The target is a RidA family protein from Nocardioides. The binder, a nanobody, sits against a mostly helical surface where small hydrophobic side chains lie among charged ones. Every structure and outcome here is computed; none comes from a binding experiment.

Target sequence: MEKKAFGPASPAPYSGGVISGDLVFVSGQVGKDPESGETAESVADQTAAALENLKAVLADAGLDLGDVVKTTVFLTDVTTIDEMNAVYRAAFPEPLPCRSTIGVAGLPAPEFKVEIEAVARARS

Starting nanobody: QVQLVESGGGLVQAGGSLRLSCTASGYTGIPKLMAWYRQAPGKERELVAAILSDGFTLYADSVKGRFTISRDNTKNTVSLQMDSLKPEDTAVYYCNALVYDSSRKKFVFFWGQGTQVTVSS

Predicted starting complex, target first:
């Protein structure tokens, strides 16, 4: 078996997650609440929501945030990094994943301020 | 239902001190994170300081060395000691807390209503 898709069903042209060997890739999560469809205004609220969305996708593979080895954080305003870091630091257990943090010109909708993608290690 | 109540705001001279307090109620457990934000007229809300349940702290560069955040987990209270206040610290200060919401089965932020701090020159 070469690679295996998982995650919530979606008409979008990408998988929520993909297992390939020992690694699990999770698509970028934005700060939108999938149940209500709402996106809060603050970077803090959006970071919390993005991390909860990441947790939900990982749970479909029997994993949690402790299995994450790498993240990439996209911010539309990189000067909000401290606000994002406070929430991010609260979510991940030690040892922390390695990380890239990048200021970007925009995300898929204008209200999105943060997006987080992750790579995790599969469990046996 | 979760509620956050700020207190301790007011008018103070430049160089003076204030202590803000915020108490969170209406949930069980300890918030993972409590923080103070501020918003001056015409500006975006910005993080001032944050403190995690394990005691880790973060400060905005503009307040480092002048402000001290602390928390009392037995009372679910976060405080912000503000020393050497400047007119540019004038803002509405908001408390927030990251709390497990059992009905939604996830951690979400709850925000207070805010308390005004005015620093006169």
């Amino acid at each position: 078996m070469e690679k295996k898709a998982f995650g919530p069903a979606s008409p979008a042209p990408y998988s929520g997650g993909v297992i390939s060997g020992d690694l699990v890739f999770v698509s970028g999560q934005v700060g939108k609440d999938p149940e209500s469809g709402e996106t809060a205004e603050s970077v803090a609220d959006q970071t919390a929501a993005a991390l909860e969305n990441l947790k939900a996708v990982l749970a479909d593979a029997g994993l949690d945030l402790g299995d994450v080895v790498k993240t990439t954080v996209f911010l539309t305003d990189v000067t909000t990094i401290d606000e994002m870091n406070a929430v991010y630091r609260a979510a991940f257990p030690e040892p922390l994943p390695c990380r890239s943090t990048i200021g970007v010109a925009g995300l898929p909708a204008p209200e999105f301020k943060v997006e987080i993608e992750a790579v995790a290690r599969a469990r046996s | 239902q979760v509620q956050l109540v700020e207190s301790g705001g007011g008018l103070v001279q430049a160089g003076g001190s204030l202590r803000l307090s915020c108490t969170a109620s209406g949930y069980t457990g300890i918030p993972k994170l409590m923080a103070w934000y501020r918003q001056a007229p015409g500006k975006e809300r910005e993080l001032v300081a944050a403190i995690l349940s394990d005691g880790f702290t973060l400060y905005a560069d503009s307040v480092k060395g002048r402000f001290t955040i602390s928390r009392d987990n037995t009372k679910n209270t976060v405080s912000l000691q503000m020393d050497s206040l400047k007119p540019e610290d004038t803002a509405v200060y908001y408390c927030n807390a990251l709390v497990y919401d059992s009905s939604r089965k996830k951690f979400v932020f709850f925000w207070g209503q805010g308390t005004q701090v005015t620093v006169s020159s």

Numbering runs sequentially along each chain, without an antibody scheme. Each step is compared with the baseline, the best design so far.

Problem. The binder's K32 (CDR1) grazes target A90 and A91, and its D54 (CDR2) forms a salt bridge with target R89. Would K32H with D54S change predicted binding?

Solution. Yes, it is predicted to be far weaker, and no reliable pose emerges. Serine cannot supply the charge that pairs with R89, a plausible cause, though K32H may also contribute.

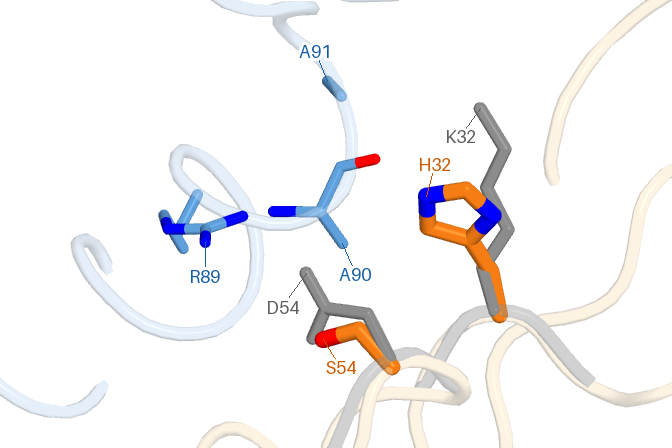
K32H and D54S laid onto the earlier pose near target R89, A90 and A91, with old side chains gray, new ones orange and target residues blue. These views use one predicted model apiece and draw its polar contacts as dashes; the text goes by what most predictions agree on, which may be fewer bonds.

Problem. The binder's F107 (CDR3) makes a backbone hydrogen bond to target E52. Is my colleague right that F107I lowers predicted binding?

Solution. Yes, predicted binding is weaker. The hydrogen bond survives, but binder L52 loses its packing against target A90. The aromatic ring may help seat the nanobody in a way isoleucine cannot.

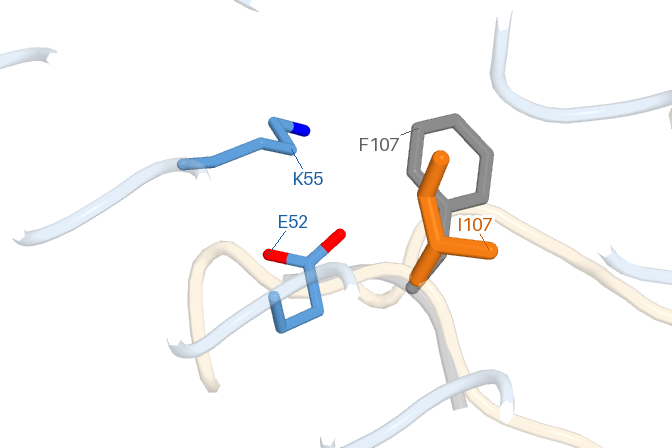
F107I beside target E52 and K55.

Problem. The binder's L33 (CDR1) rests on target A86 and V87. Determine whether L33A retains, exceeds or falls short of the baseline's predicted binding.

Solution. It falls far short in the prediction, with no dependable placement on the target. Alanine is probably too short to cover this hydrophobic patch.

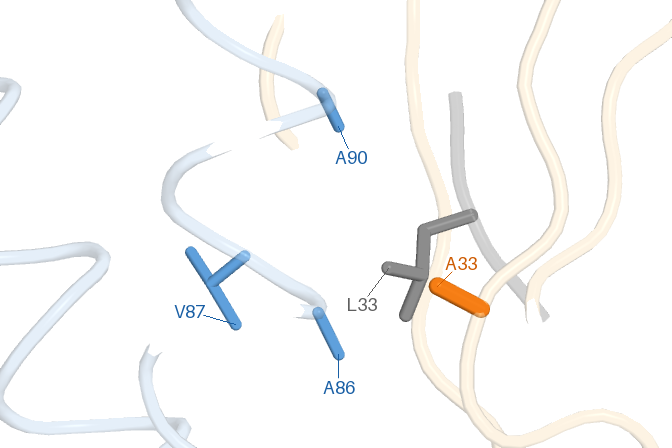
L33A beside target A86, V87 and A90.

Problem. Alongside L33, the binder's F109 (CDR3) lies against target A44, D45, A48 and V87. What happens if we go with L33F and F109D?

Solution. Predicted binding gets much weaker, and the pose becomes uncertain. Aspartate would bring negative charge to a largely nonpolar patch beside D45, while phenylalanine may crowd position 33. Either could be responsible.

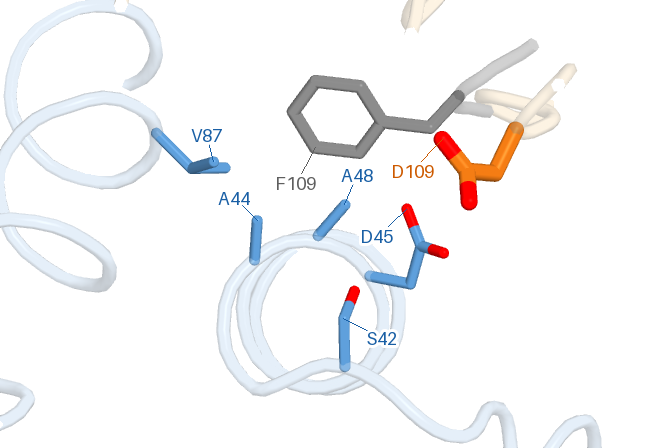
F109D beside target S42, A44, D45, A48 and V87.

Problem. The binder's K106 (CDR3) pairs with target D33 and leans on E52. How would you characterise the impact of K106D, together with F109W over the A48 patch, on the bound state?

Solution. The modelled bound state is greatly destabilised, leaving no trustworthy pose. Charge reversal beside two acids is likely repulsive, and tryptophan may be too bulky, but their effects cannot be separated.

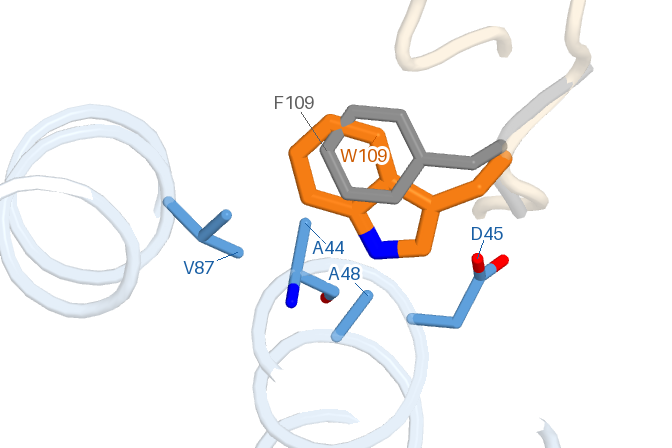
F109W laid onto the earlier pose near target A44, D45, A48 and V87.

Problem. The binder's F56 (CDR2) lies against target R89, and its L33 against A86 and V87. Would L33I with F56L alter predicted binding?

Solution. Yes, it is expected to be far weaker, and the complex has no convincing arrangement. Both substitutions preserve hydrophobicity, so shape may matter: isoleucine branches nearer the backbone, and leucine offers arginine no flat ring.

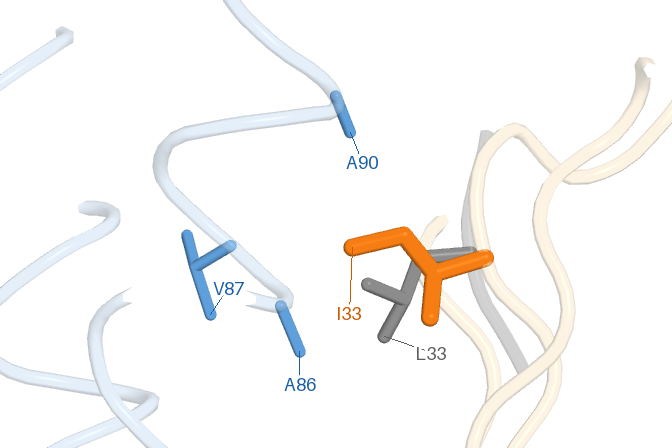
L33I beside target A86, V87 and A90.

Problem. The binder's L58 (CDR2) brushes target D82, N85 and A86, while its F107 backbone bonds to E52. My colleague expects L58D with F107N to bind more poorly. Do you agree?

Solution. Yes, predicted binding drops sharply, without a credible pose. Aspartate near D82 could be repelled, and asparagine removes the ring at 107. Neither effect is isolated.

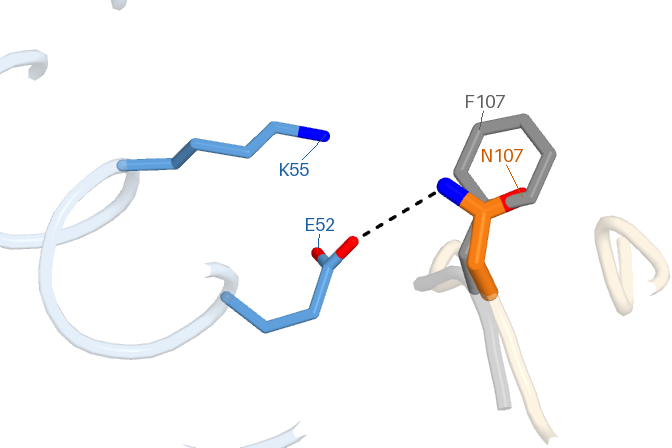
F107N beside target E52 and K55.

Problem. The binder's L52 (CDR2) packs against target R89 and A90. Determine whether L52T retains, exceeds or falls short of the baseline's predicted binding.

Solution. It exceeds it in the prediction, and L52T joins the baseline. Threonine touches the same two residues. A smaller, more polar side chain may sit more comfortably beside arginine, but the contacts do not explain the gain.

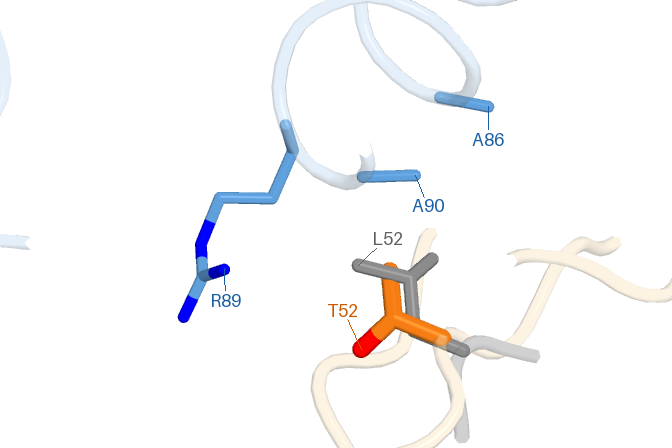
L52T beside target A86, R89 and A90.

Problem. The binder's P31 (CDR1) has no lasting target contact, and its F56 lies against R89. What happens if we go with P31F and F56Y?

Solution. Predicted binding improves greatly, and both substitutions are carried forward. Y56 still rests on R89, and F31 makes no consistent contact. Elsewhere, binder K106 adds a salt bridge to target E52, binder Y100 meets target K55, and binder L33 trades V87 for A90. The binder's framework Y37 loses its hydrogen bond to target E83. This suggests a small reseating, perhaps because replacing proline reshapes CDR1, though neither substitution can be credited alone.

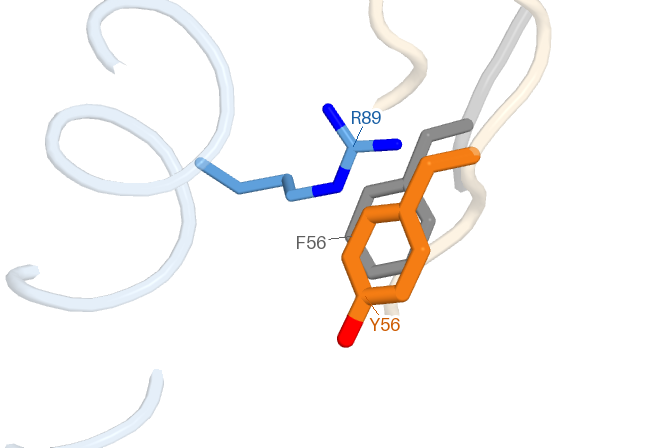
F56Y beside target R89.

Problem. The binder's T52 touches target R89 and A90, and its Y56 touches R89. How would reverting both, with T52L and Y56F, affect the bound state?

Solution. The computed bound state is destabilised. Both positions keep their partners, but binder L33 loses A90. The loss agrees with the earlier preference for threonine, leaving the value of tyrosine's hydroxyl unresolved.

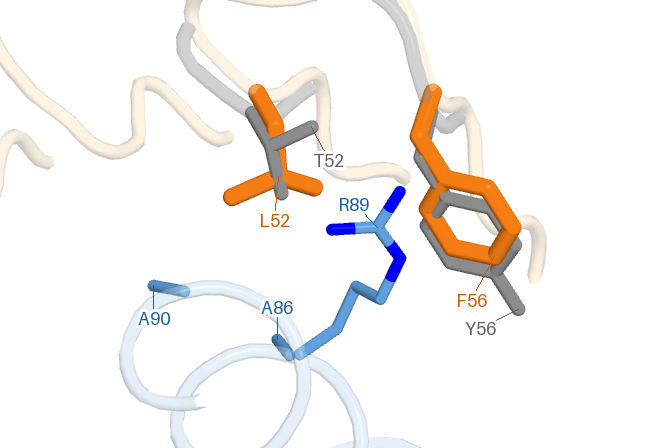
T52L and Y56F beside target A86, R89 and A90.

Problem. The binder's L58 now packs against target D82 and N85. Would L58R make any difference to predicted binding?

Solution. Yes, it is predicted to be much weaker, with no settled pose. Although arginine could in principle pair with D82, this spot may favor a compact, uncharged side chain.

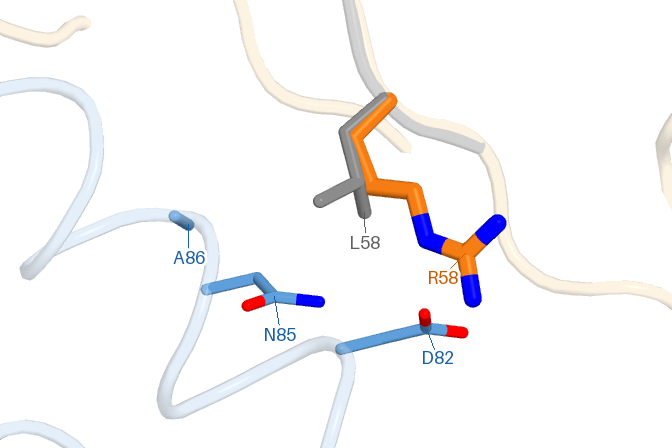
L58R laid onto the earlier pose near target D82, N85 and A86.

Problem. The binder's K106 now forms salt bridges with target D33 and E52. Is it true, as my colleague thinks, that K106Y lowers predicted binding?

Solution. Yes, the predicted loss is large, and the nanobody cannot be placed reliably. Tyrosine can form neither salt bridge, so positive charge probably matters here, consistent with the earlier aspartate variant.

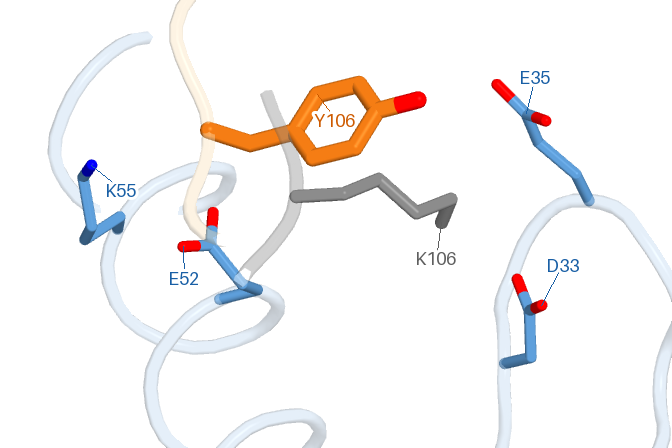
K106Y beside target D33, E35, E52 and K55.

Problem. The binder's Y59 (CDR2) skims target D82, and its F109 covers A44, D45, A48 and V87. Determine whether Y59D with F109I retains, exceeds or falls short of the baseline's predicted binding.

Solution. It falls far short in the model. I109 reaches only A44 and D45, although binder L33 regains V87. D59 still only skims D82. Reduced coverage at 109 is a likely cause, but the added negative charge may share the blame.

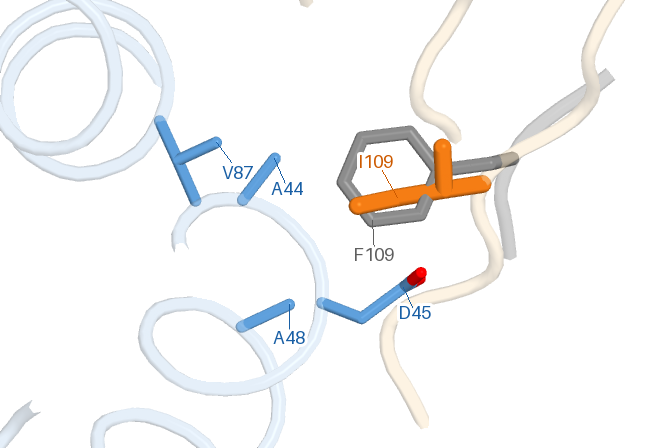
F109I beside target A44, D45, A48 and V87.

Problem. The binder's L33 now rests on target A86 and A90. What happens if we go with L33H?

Solution. Predicted binding gets much weaker. Histidine keeps both contacts and adds a hydrogen bond to the A86 backbone. Binder L98 reaches target V87, while binder T52 loses A90. The new bond may not repay the cost of burying a polar ring. Taken with the other variants at 33, this suggests that leucine's shape and hydrophobicity both count.

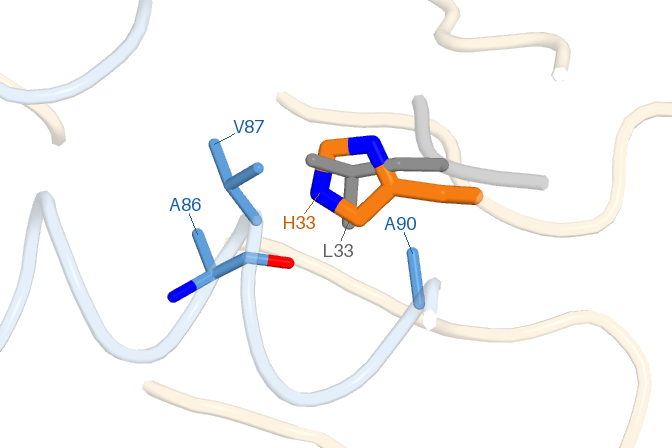
L33H beside target A86, V87 and A90.

Problem. The binder's Y56 lies against target R89, and its L58 against D82 and N85. How would you characterise the impact of Y56R with L58I on the bound state?

Solution. The predicted bound state is strongly destabilised. R56 forms a salt bridge with target E94 but stays against the like-charged R89. I58 keeps leucine's partners and adds A86. Repulsion between the arginines could outweigh these gains, though L58I is not tested alone.

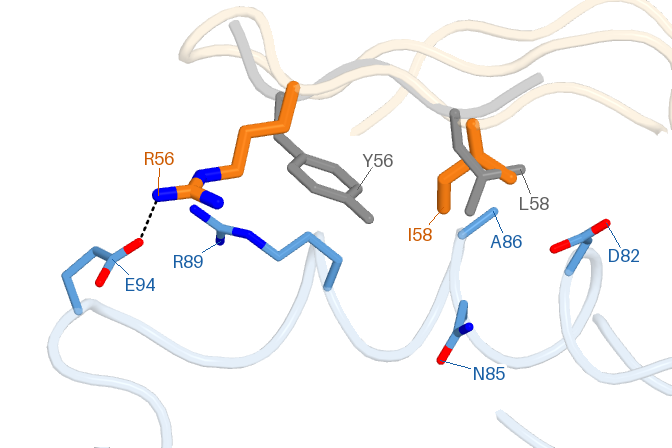
L58I and Y56R beside target D82, N85, A86, R89 and E94.

The best design overall carries P31F, L52T and F56Y. It is predicted to bind far better than the starting nanobody, with a confidently modelled interface.

Final nanobody: QVQLVESGGGLVQAGGSLRLSCTASGYTGIFKLMAWYRQAPGKERELVAAITSDGYTLYADSVKGRFTISRDNTKNTVSLQMDSLKPEDTAVYYCNALVYDSSRKKFVFFWGQGTQVTVSS

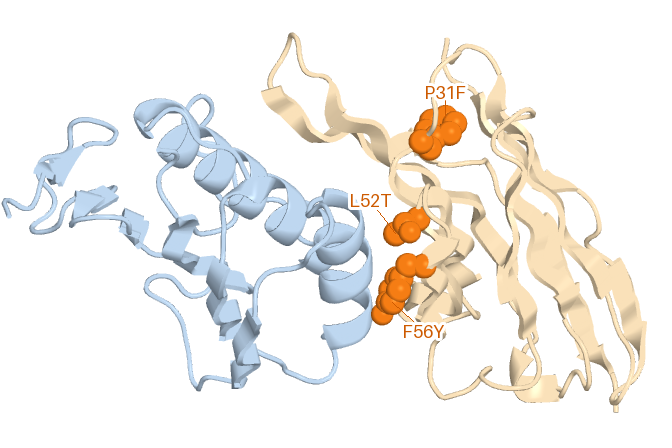
The whole final complex, with the target pale blue, the binder pale orange and side chains that differ from the start as orange spheres.

The predictions favor well-fitted hydrophobic side chains over the target's alanine-rich helices. On the binder, that means leucine at 33 against A86 and A90, and phenylalanine at 107, which in the final design covers A48, L51, E52 and A91. Phenylalanine also appears to suit 109, over A44, D45, A48 and V87, though it was only replaced alongside other substitutions.

Among the charged contacts, they favor lysine at 106 for target D33 and E52. Around target R89, the best combination is threonine at 52, aspartate at 54 and tyrosine at 56, with leucine at 58 beside D82 and N85. Phenylalanine at 31 belongs to that design, but any benefit is probably indirect.

They disfavor shrinking position 33 or making it polar, removing the charge at 106 or the ring at 107, and placing a charge at 58. Like charges facing each other are probably best avoided too, and an extra hydrogen bond or salt bridge does not by itself ensure better predicted binding.